Engineer: The target is an MmcQ/YjbR family DNA-binding protein from Bacteroidota.

Target sequence: MISVEMARQATLSLPQAEEYRHFHLPAFRVNKKIFATIHEDKNFMMVKLSLIDQSVFCSFNKGIIFPVPGGWGRHGSTFIDLKKVKKNLFKDALTTAWKNVAGPKLVAKYFSDRHSM

Starting minibinder sequence: SITTEEFLRYLLEDLREFVEDESEKHGVPPEIKLAMVDRMGEYARENRLSKEQMERLSERLIDLFDEMFQ

Predicted structure:
């Protein structure tokens, strides 16, 4: 179980992640590209995943991680149920979404720094 | 609470970003589809569409774009 505040803080810990308001929701971007939104009223986090990553996360985590209904979901928008998800799975999905907007240079630096810890 | 106008602005922003990203992936110019997004916005304002109607229209537009990218 991940609280909304824990989800917000985990997201802001990612390099160059910025919070802003999107549909009056907390939303997060790197270099002006949105990768996550918190839907506080449902206790969901929406993350943008590649189609391959979405398929993997959704297939192995049915009922916890699932596509947004409709056309947005067909193009990678994915809900995470914060009440059901375990911390490690949440961080994996969130970091995967961040990697799609961060670019390879920033990703390589991020994982290099974490390896030296 | 979000107003209908604010909702429309955010929806159009999302649609524009979608068109730009998908056009880049397919190696095609985005201008025609961006114009279609603009026309959707004009139609929604002129006809005072509800948020639900705007969502339904956006879904039909995404379906059309998917067909155009194939």
């Amino acid at each position: 179980m991940i609280s909304v505040e824990m989800a917000r803080q985990a997201t802001l810990s990612l390099p160059q992640a910025e919070e802003y308001r999107h549909f009056h929701l907390p939303a997060f971007r790197v270099n002006k590209k949105i990768f996550a939104t918190i839907h506080e009223d449902k206790n969901f986090m929406m993350v943008k995943l590649s189609l391959i990553d979405q398929s993997v996360f959704c297939s192995f985590n049915k009922g916890i991680i699932f596509p947004v209904p409709g056309g947005w979901g067909r193009h990678g928008s994915t809900f995470i149920d914060l009440k059901k998800v375990k911390k490690n799975l949440f961080k994996d999905a969130l970091t995967t979404a961040w990697k799609n907007v961060a670019g390879p240079k920033l990703v390589a630096k991020y994982f290099s720094d974490r390896h030296s810890m | 609470s979000i107003t209908t106008e604010e909702f429309l602005r955010y929806l159009l922003e999302d649609l524009r970003e979608f068109v730009e990203d998908e056009s880049e992936k397919h190696g095609v110019p985005p201008e025609i589809k961006l114009a279609m997004v603009d026309r959707m916005g004009e139609y929604a304002r002129e006809n005072r569409l509800s948020k639900e109607q705007m969502e339904r229209l956006s879904e039909r537009l995404i379906d059309l774009f998917d067909e155009m990218f194939q």

Analyst: Every structure and effect on binding here is a computed prediction, not a measurement.

Engineer: Would Tyr10Asp with Glu17Gln hurt how this binder sticks to the target?

Analyst: No, the pair is predicted to help greatly, and it becomes the running best. Both sit in helix 1. Asp10 keeps the tyrosine's contacts with target His22 and Phe23 and adds a hydrogen bond to the Phe23 backbone. Gln17 gives up a salt bridge to target Lys48, instead lying against target Lys33 and hydrogen bonding to the backbone of neighbouring Ile34. Binder Glu13 also gains hydrogen bonds to target Tyr20 and His22. Polar groups seem to suit this exposed backbone, though neither substitution can be credited alone.

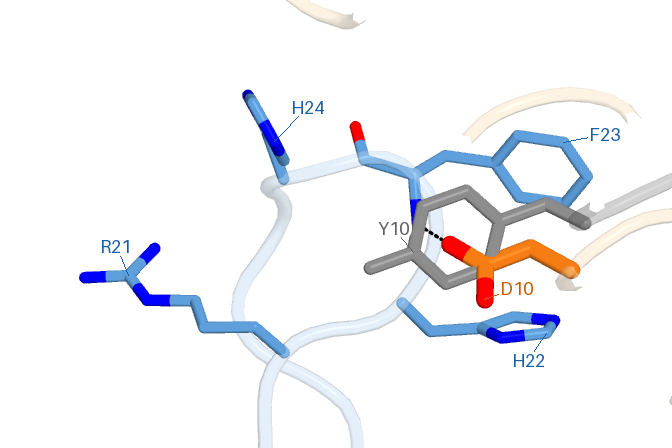
Tyr10Asp beside target Arg21, His22, Phe23 and His24, with the old side chain gray, the new one orange and target residues blue. Throughout, dashed lines are the polar contacts of just the one model drawn; the text follows the consensus of the predictions, so the two can differ.

Engineer: Suppose someone swaps in Glu59Leu. Would that be an upgrade?

Analyst: No, a large predicted downgrade. Glu59, in helix 3, rests against target Gly70 and hydrogen bonds to the Gly71 backbone. Leucine's side chain cannot make that bond and only grazes target Gly71 and Trp72, so the binder probably loses an anchor.

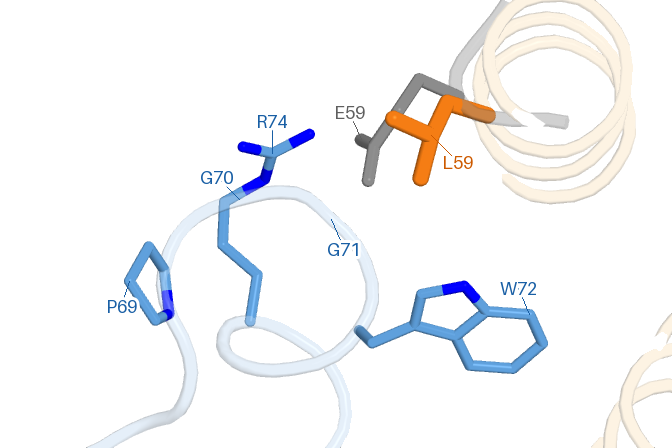
Glu59Leu near target Gly70, Gly71 and Trp72.

Engineer: Does Phe18Lys improve binding, or is it a liability?

Analyst: It's predicted to be a serious liability. In helix 1, lysine still touches target Trp72 and His75, as phenylalanine does. Binder Glu22 even gains a hydrogen bond to His75, and binder Glu24 a salt bridge to target Lys33. The cost of putting a charge into a hydrophobic contact may outweigh those gains.

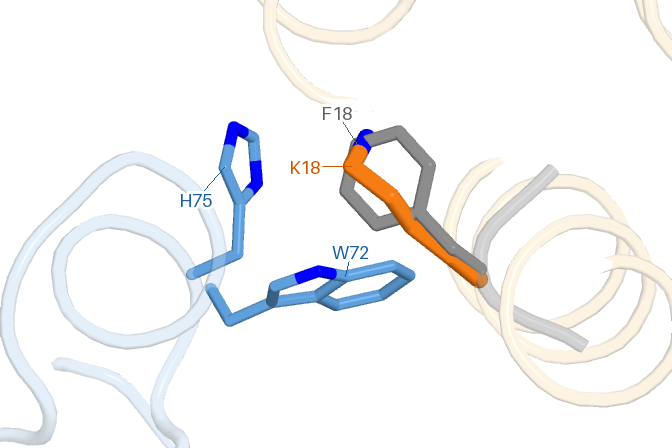
Phe18Lys beside target Trp72 and His75.

Engineer: I'm curious whether Ile2Leu leaves the target bound more firmly than the running best does.

Analyst: No, about as firmly in the prediction, so Ile2 stays. Either side chain at this loop position lies against target Phe23 and His24, as fits their similar size and hydrophobicity.

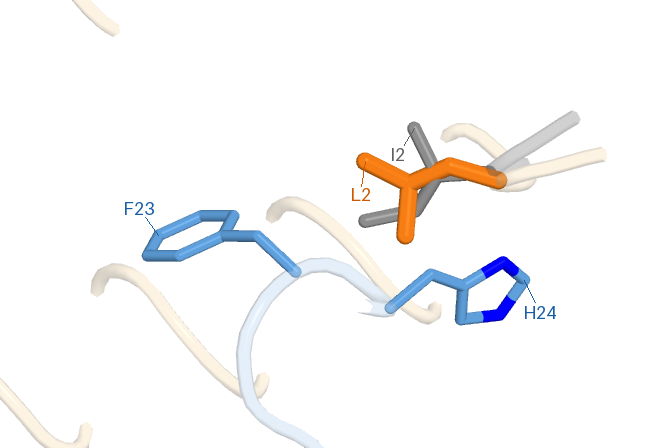
Ile2Leu beside target Phe23 and His24.

Engineer: Characterise the effect of Ile2Trp on binding.

Analyst: Strongly unfavourable: predicted binding suffers. Tryptophan loses the isoleucine's hold on target Phe23 and His24 and finds no lasting replacement. Its bulky ring may be harder to seat there than a smaller aliphatic side chain.

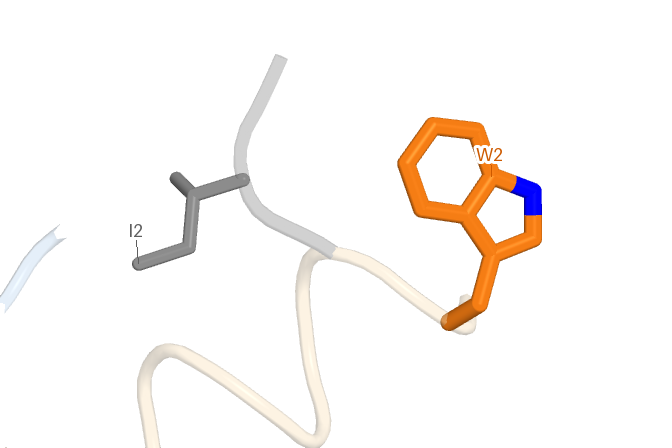
Ile2Trp, with the old binder laid onto the new pose and no target residue close enough to draw.

Engineer: Would Glu59Asp hurt how the binder sticks?

Analyst: Yes, it's predicted to hurt. Aspartate keeps the charge but loses the contact with target Gly70 and the bond to the Gly71 backbone, merely brushing Gly71 and Trp72. It is one carbon shorter, which suggests that reach matters here.

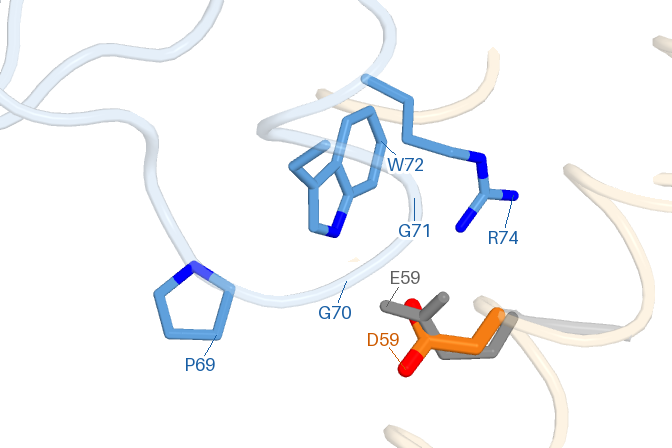
Glu59Asp near target Gly70, Gly71 and Trp72.

Engineer: Suppose Phe18Ala and Glu59Lys go in together. Is that an upgrade?

Analyst: No, a steep predicted downgrade. The binder cannot be placed reliably, so its new contacts are unknown. Alanine removes the ring that meets target Trp72 and His75, while lysine reverses the charge beside target Gly70 and Gly71. Either could contribute.

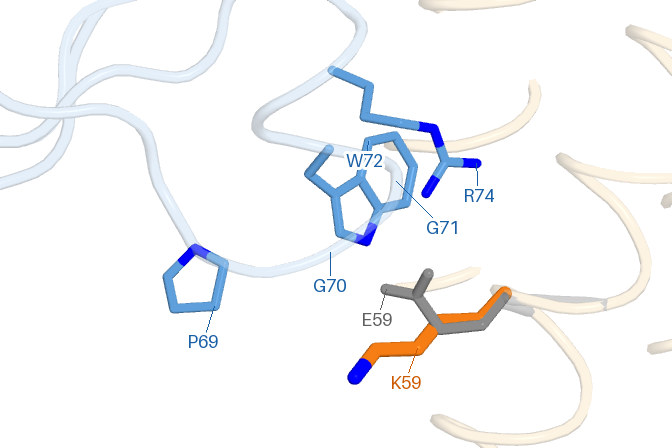
Glu59Lys near target Gly70, Gly71 and Arg74, with the variant laid onto the earlier design's pose.

Engineer: Does Glu13Ile with Ile62Trp improve binding, or is it a liability?

Analyst: It's a major liability in the prediction. In helix 1, Ile13 still touches target His22 but loses the glutamate's hydrogen bonds to that residue and Tyr20. In helix 3, Trp62 keeps contact with target Gly71 and Trp72 and also reaches His75. Binder Leu11 now meets Trp72 and binder Asp14 pairs with target Lys48, but binder Phe18 loses Trp72. Lost hydrogen bonds, crowding around Trp72, or both could be responsible.

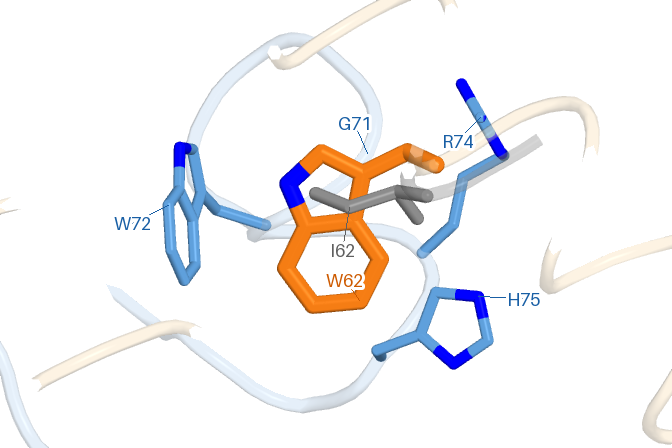
Ile62Trp beside target Gly71, Trp72, Arg74 and His75.

Engineer: Does Ser1Thr leave the target bound more firmly than the running best does?

Analyst: No, predicted binding is about the same, and Ser1 stays. Either residue at the binder's tip only skims target His24, so the added methyl group has little to act on.

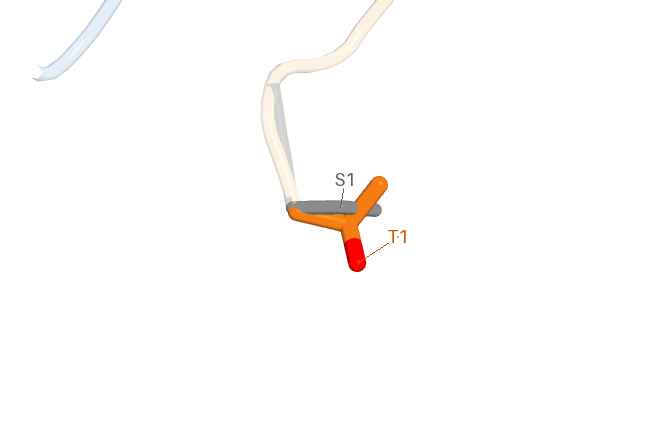
Ser1Thr, with no target residue close enough to draw.

Engineer: Characterise the effect of Phe7Met with Gln17Asn.

Analyst: Very unfavourable: modelled binding suffers, and no dependable bound arrangement emerges. In the running best, these helix 1 positions meet target Phe23 and the Lys33 and Ile34 stretch, respectively. Methionine gives up an aromatic ring, and asparagine may be too short to bond to the Ile34 backbone, but their effects cannot be separated.

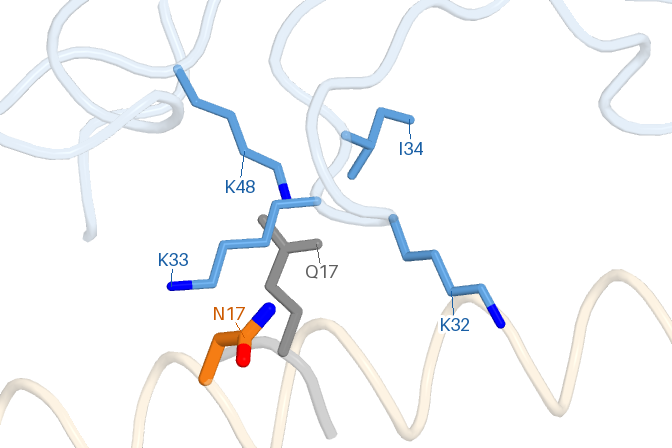
Gln17Asn near target Lys32, Lys33, Ile34 and Lys48.

Engineer: Would Leu15Met hurt the binder's hold?

Analyst: Yes, it's expected to weaken it. Both side chains reach from helix 1 to target Trp72, so the contacts don't explain the drop. Branched leucine may fit the ring better than flexible methionine.

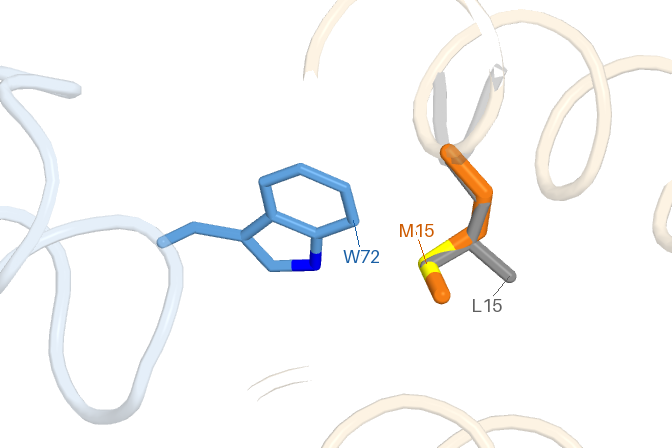
Leu15Met beside target Trp72.

Engineer: Suppose someone swaps in Phe18Leu. Would that be an upgrade?

Analyst: Yes, a predicted upgrade, and it joins Asp10 and Gln17 in the running best. Leucine keeps the contacts with target Trp72 and His75. Binder Glu22 now rests against His75 and hydrogen bonds to it, while binder Glu24 forms a salt bridge with target Lys33. Much the same gains accompany Phe18Lys, so they are unlikely to be the whole explanation. Leucine plausibly lets the helix settle while keeping this position hydrophobic.

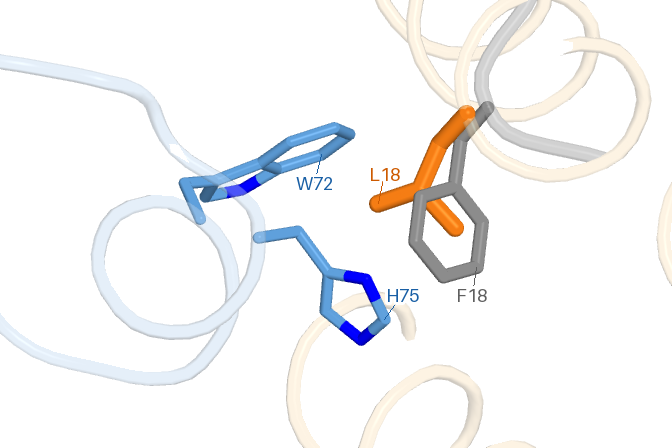
Phe18Leu beside target Trp72 and His75.

Engineer: Do Lys33Met and Lys51Pro in the binder improve binding, or are they a liability?

Analyst: Neither; they're predicted to be neutral and aren't kept. These positions, in helices 2 and 3, have no lasting contact with the target before or after. The salt bridge from binder Glu24 to target Lys33 disappears at no evident cost.

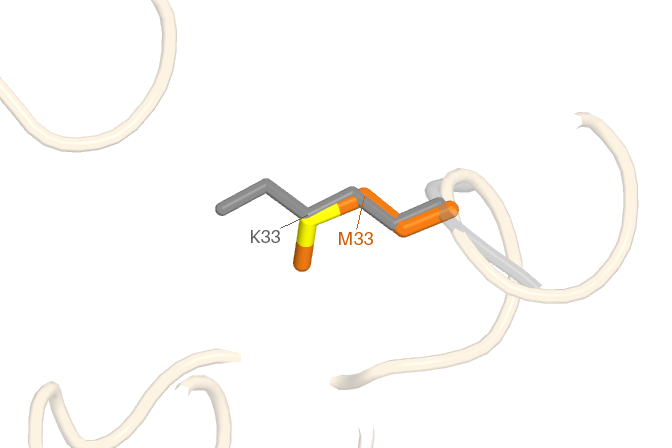
Binder Lys33Met, with no target residue close enough to draw.

Engineer: I'm curious whether Leu11Ala with Ile62Ala holds the target more firmly than the running best does.

Analyst: No, far less firmly by prediction, with no trustworthy placement of the binder. Leu11, in helix 1, covers target Phe23, and binder Ile62 covers target Gly71 and Trp72. Trimming both to alanine probably removes too much hydrophobic contact, though each one's share is unknown.

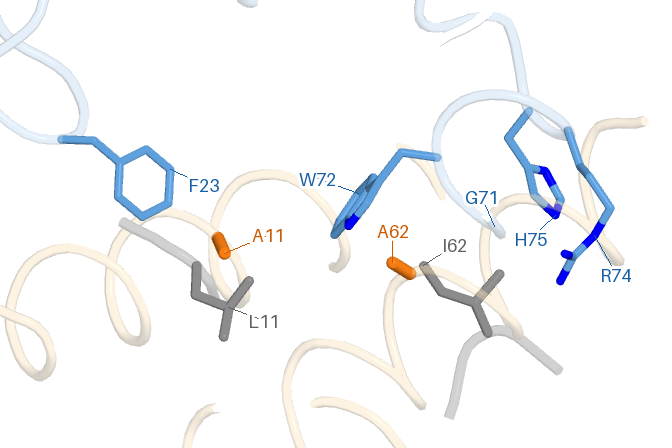
Ile62Ala and Leu11Ala near target Phe23, Gly71 and Trp72, with the variant laid onto the earlier design's pose.

Engineer: Characterise the effect of Ser58Ala.

Analyst: Neutral: predicted binding is essentially unaltered, and Ser58 stays. Both residues make only glancing contact with target Trp72 from helix 3, so the hydroxyl appears to add little.

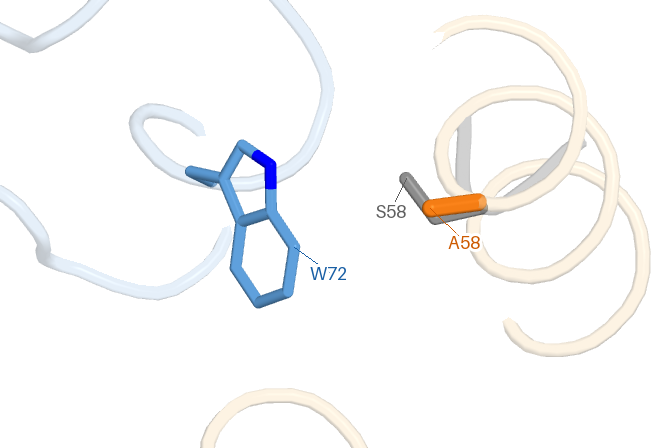
Ser58Ala near target Trp72.

Engineer: Would Ile2Trp and Glu59Leu together hurt binding?

Analyst: Yes, they're predicted to hurt badly. This time Trp2 retains the contacts with target Phe23 and His24, and binder Asp14 gains a salt bridge to target Lys48. But Leu59 again loses target Gly70 and the Gly71 backbone bond. The added salt bridge apparently cannot offset two substitutions that each fare poorly alone.

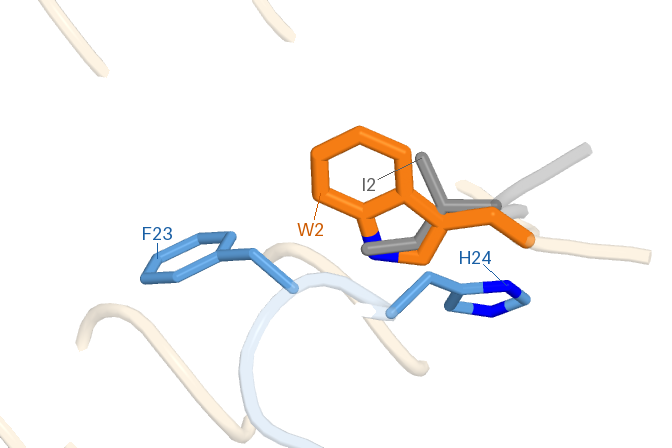
Ile2Trp beside target Phe23 and His24.

Engineer: Suppose Glu59Leu goes in alone, now that Leu18 is present. Is that an upgrade?

Analyst: No, still a predicted downgrade, though a milder one. The glutamate's hold on target Gly70 and Gly71 again gives way to faint contact with Gly71 and Trp72. The larger drop in the previous variant suggests that binder Trp2 carries a cost even when it touches the target.

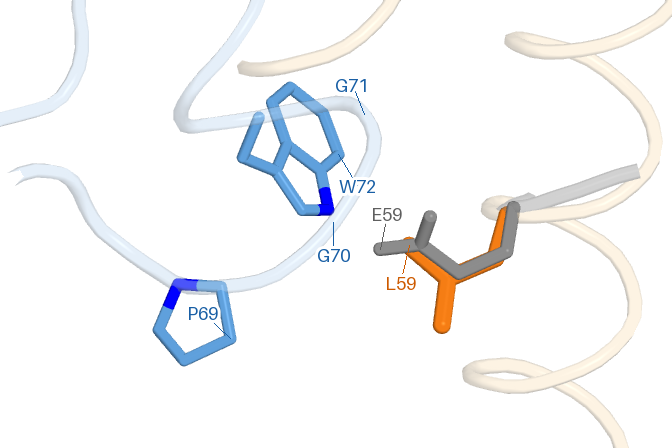
Glu59Leu near target Pro69, Gly70, Gly71 and Trp72.

Engineer: Does Glu24Leu with Asp66Asn improve binding, or is it a liability?

Analyst: It's a severe predicted liability, leaving the binder's position uncertain. Leucine removes the helix 1 charge that pairs with target Lys33. Asparagine neutralises Asp66 in helix 3, which pairs with target Arg74 and both touches and hydrogen bonds to His75. Since the Glu24 bridge disappears harmlessly in an earlier variant, Asp66Asn is the likelier cause, but no variant isolates it.

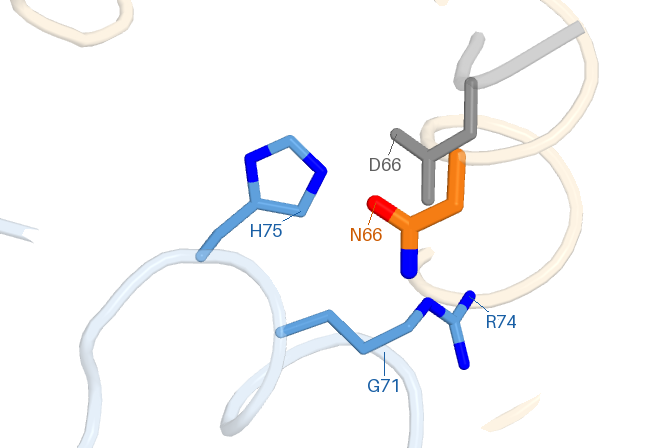
Asp66Asn near target Gly71, Arg74 and His75, with the variant laid onto the earlier design's pose.

Engineer: Does Ile32Glu with Ser58Ala leave the target bound more firmly than the running best does?

Analyst: No, about as firmly in the prediction, so neither is kept. Binder position 32, in helix 2, makes no consistent target contact either way, and position 58 still only brushes target Trp72. Binder Glu24 again loses its bridge to target Lys33 without apparent penalty.

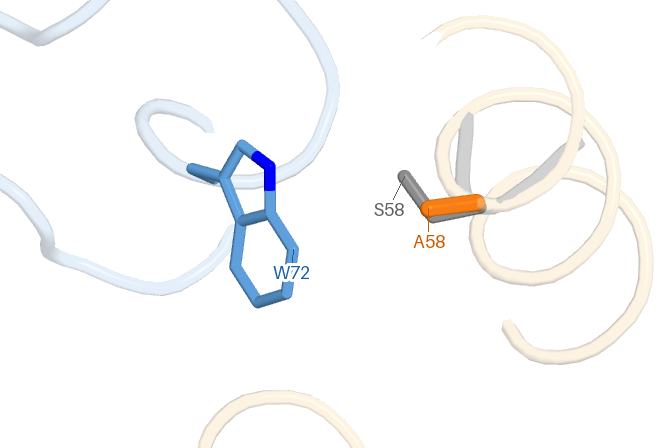
Ser58Ala near target Trp72.

Engineer: Which design is best overall?

Analyst: The one carrying Tyr10Asp, Glu17Gln and Phe18Leu, which is predicted to bind far better than the start, with a confidently modelled interface.

Final sequence: SITTEEFLRDLLEDLRQLVEDESEKHGVPPEIKLAMVDRMGEYARENRLSKEQMERLSERLIDLFDEMFQ

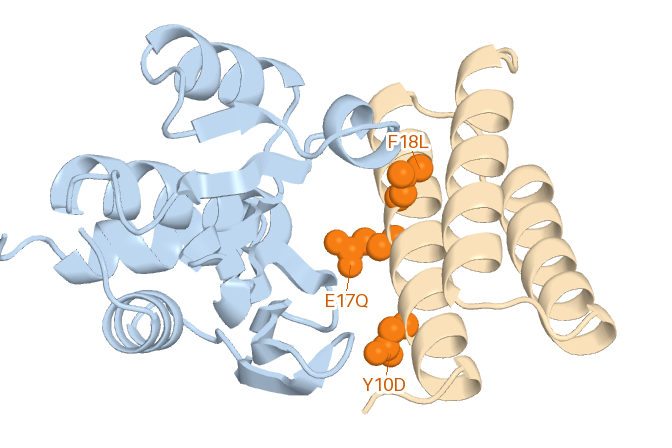
The whole final complex, with the target pale blue, the binder pale orange and side chains that differ from the start as orange spheres.

Engineer: What does this target want from a binder?

Analyst: The predictions favour hydrophobic side chains of moderate size around target Phe23 and Trp72. Binder Ile2, Phe7 and Leu11 cover the first, and Leu15, Leu18 and Ile62 the second. Leucine does better than phenylalanine or lysine at position 18 and better than methionine at 15, while position 2 accepts isoleucine or leucine.

Around those patches, they favour polar side chains that reach the target's backbone: binder Glu59 to target Gly71 and, supported only as a pair, binder Asp10 and Gln17 to target Phe23 and Ile34. Binder Glu6, Glu13, Asp14 and Glu22 hydrogen bond to target tyrosine and histidine side chains. Binder Asp21 pairs with target Lys33, and binder Asp63 and Asp66 with target Arg74, though none of these side-chain links is tested alone.

The predictions argue against tryptophan at position 2, lysine at 18, and leucine or aspartate at 59. They also disfavour trimming 11 and 62 together, or removing the charges at 24 and 66 together. The substitutions tried at binder positions 1, 32, 33, 51 and 58, on or beyond the interface's edge, make little difference.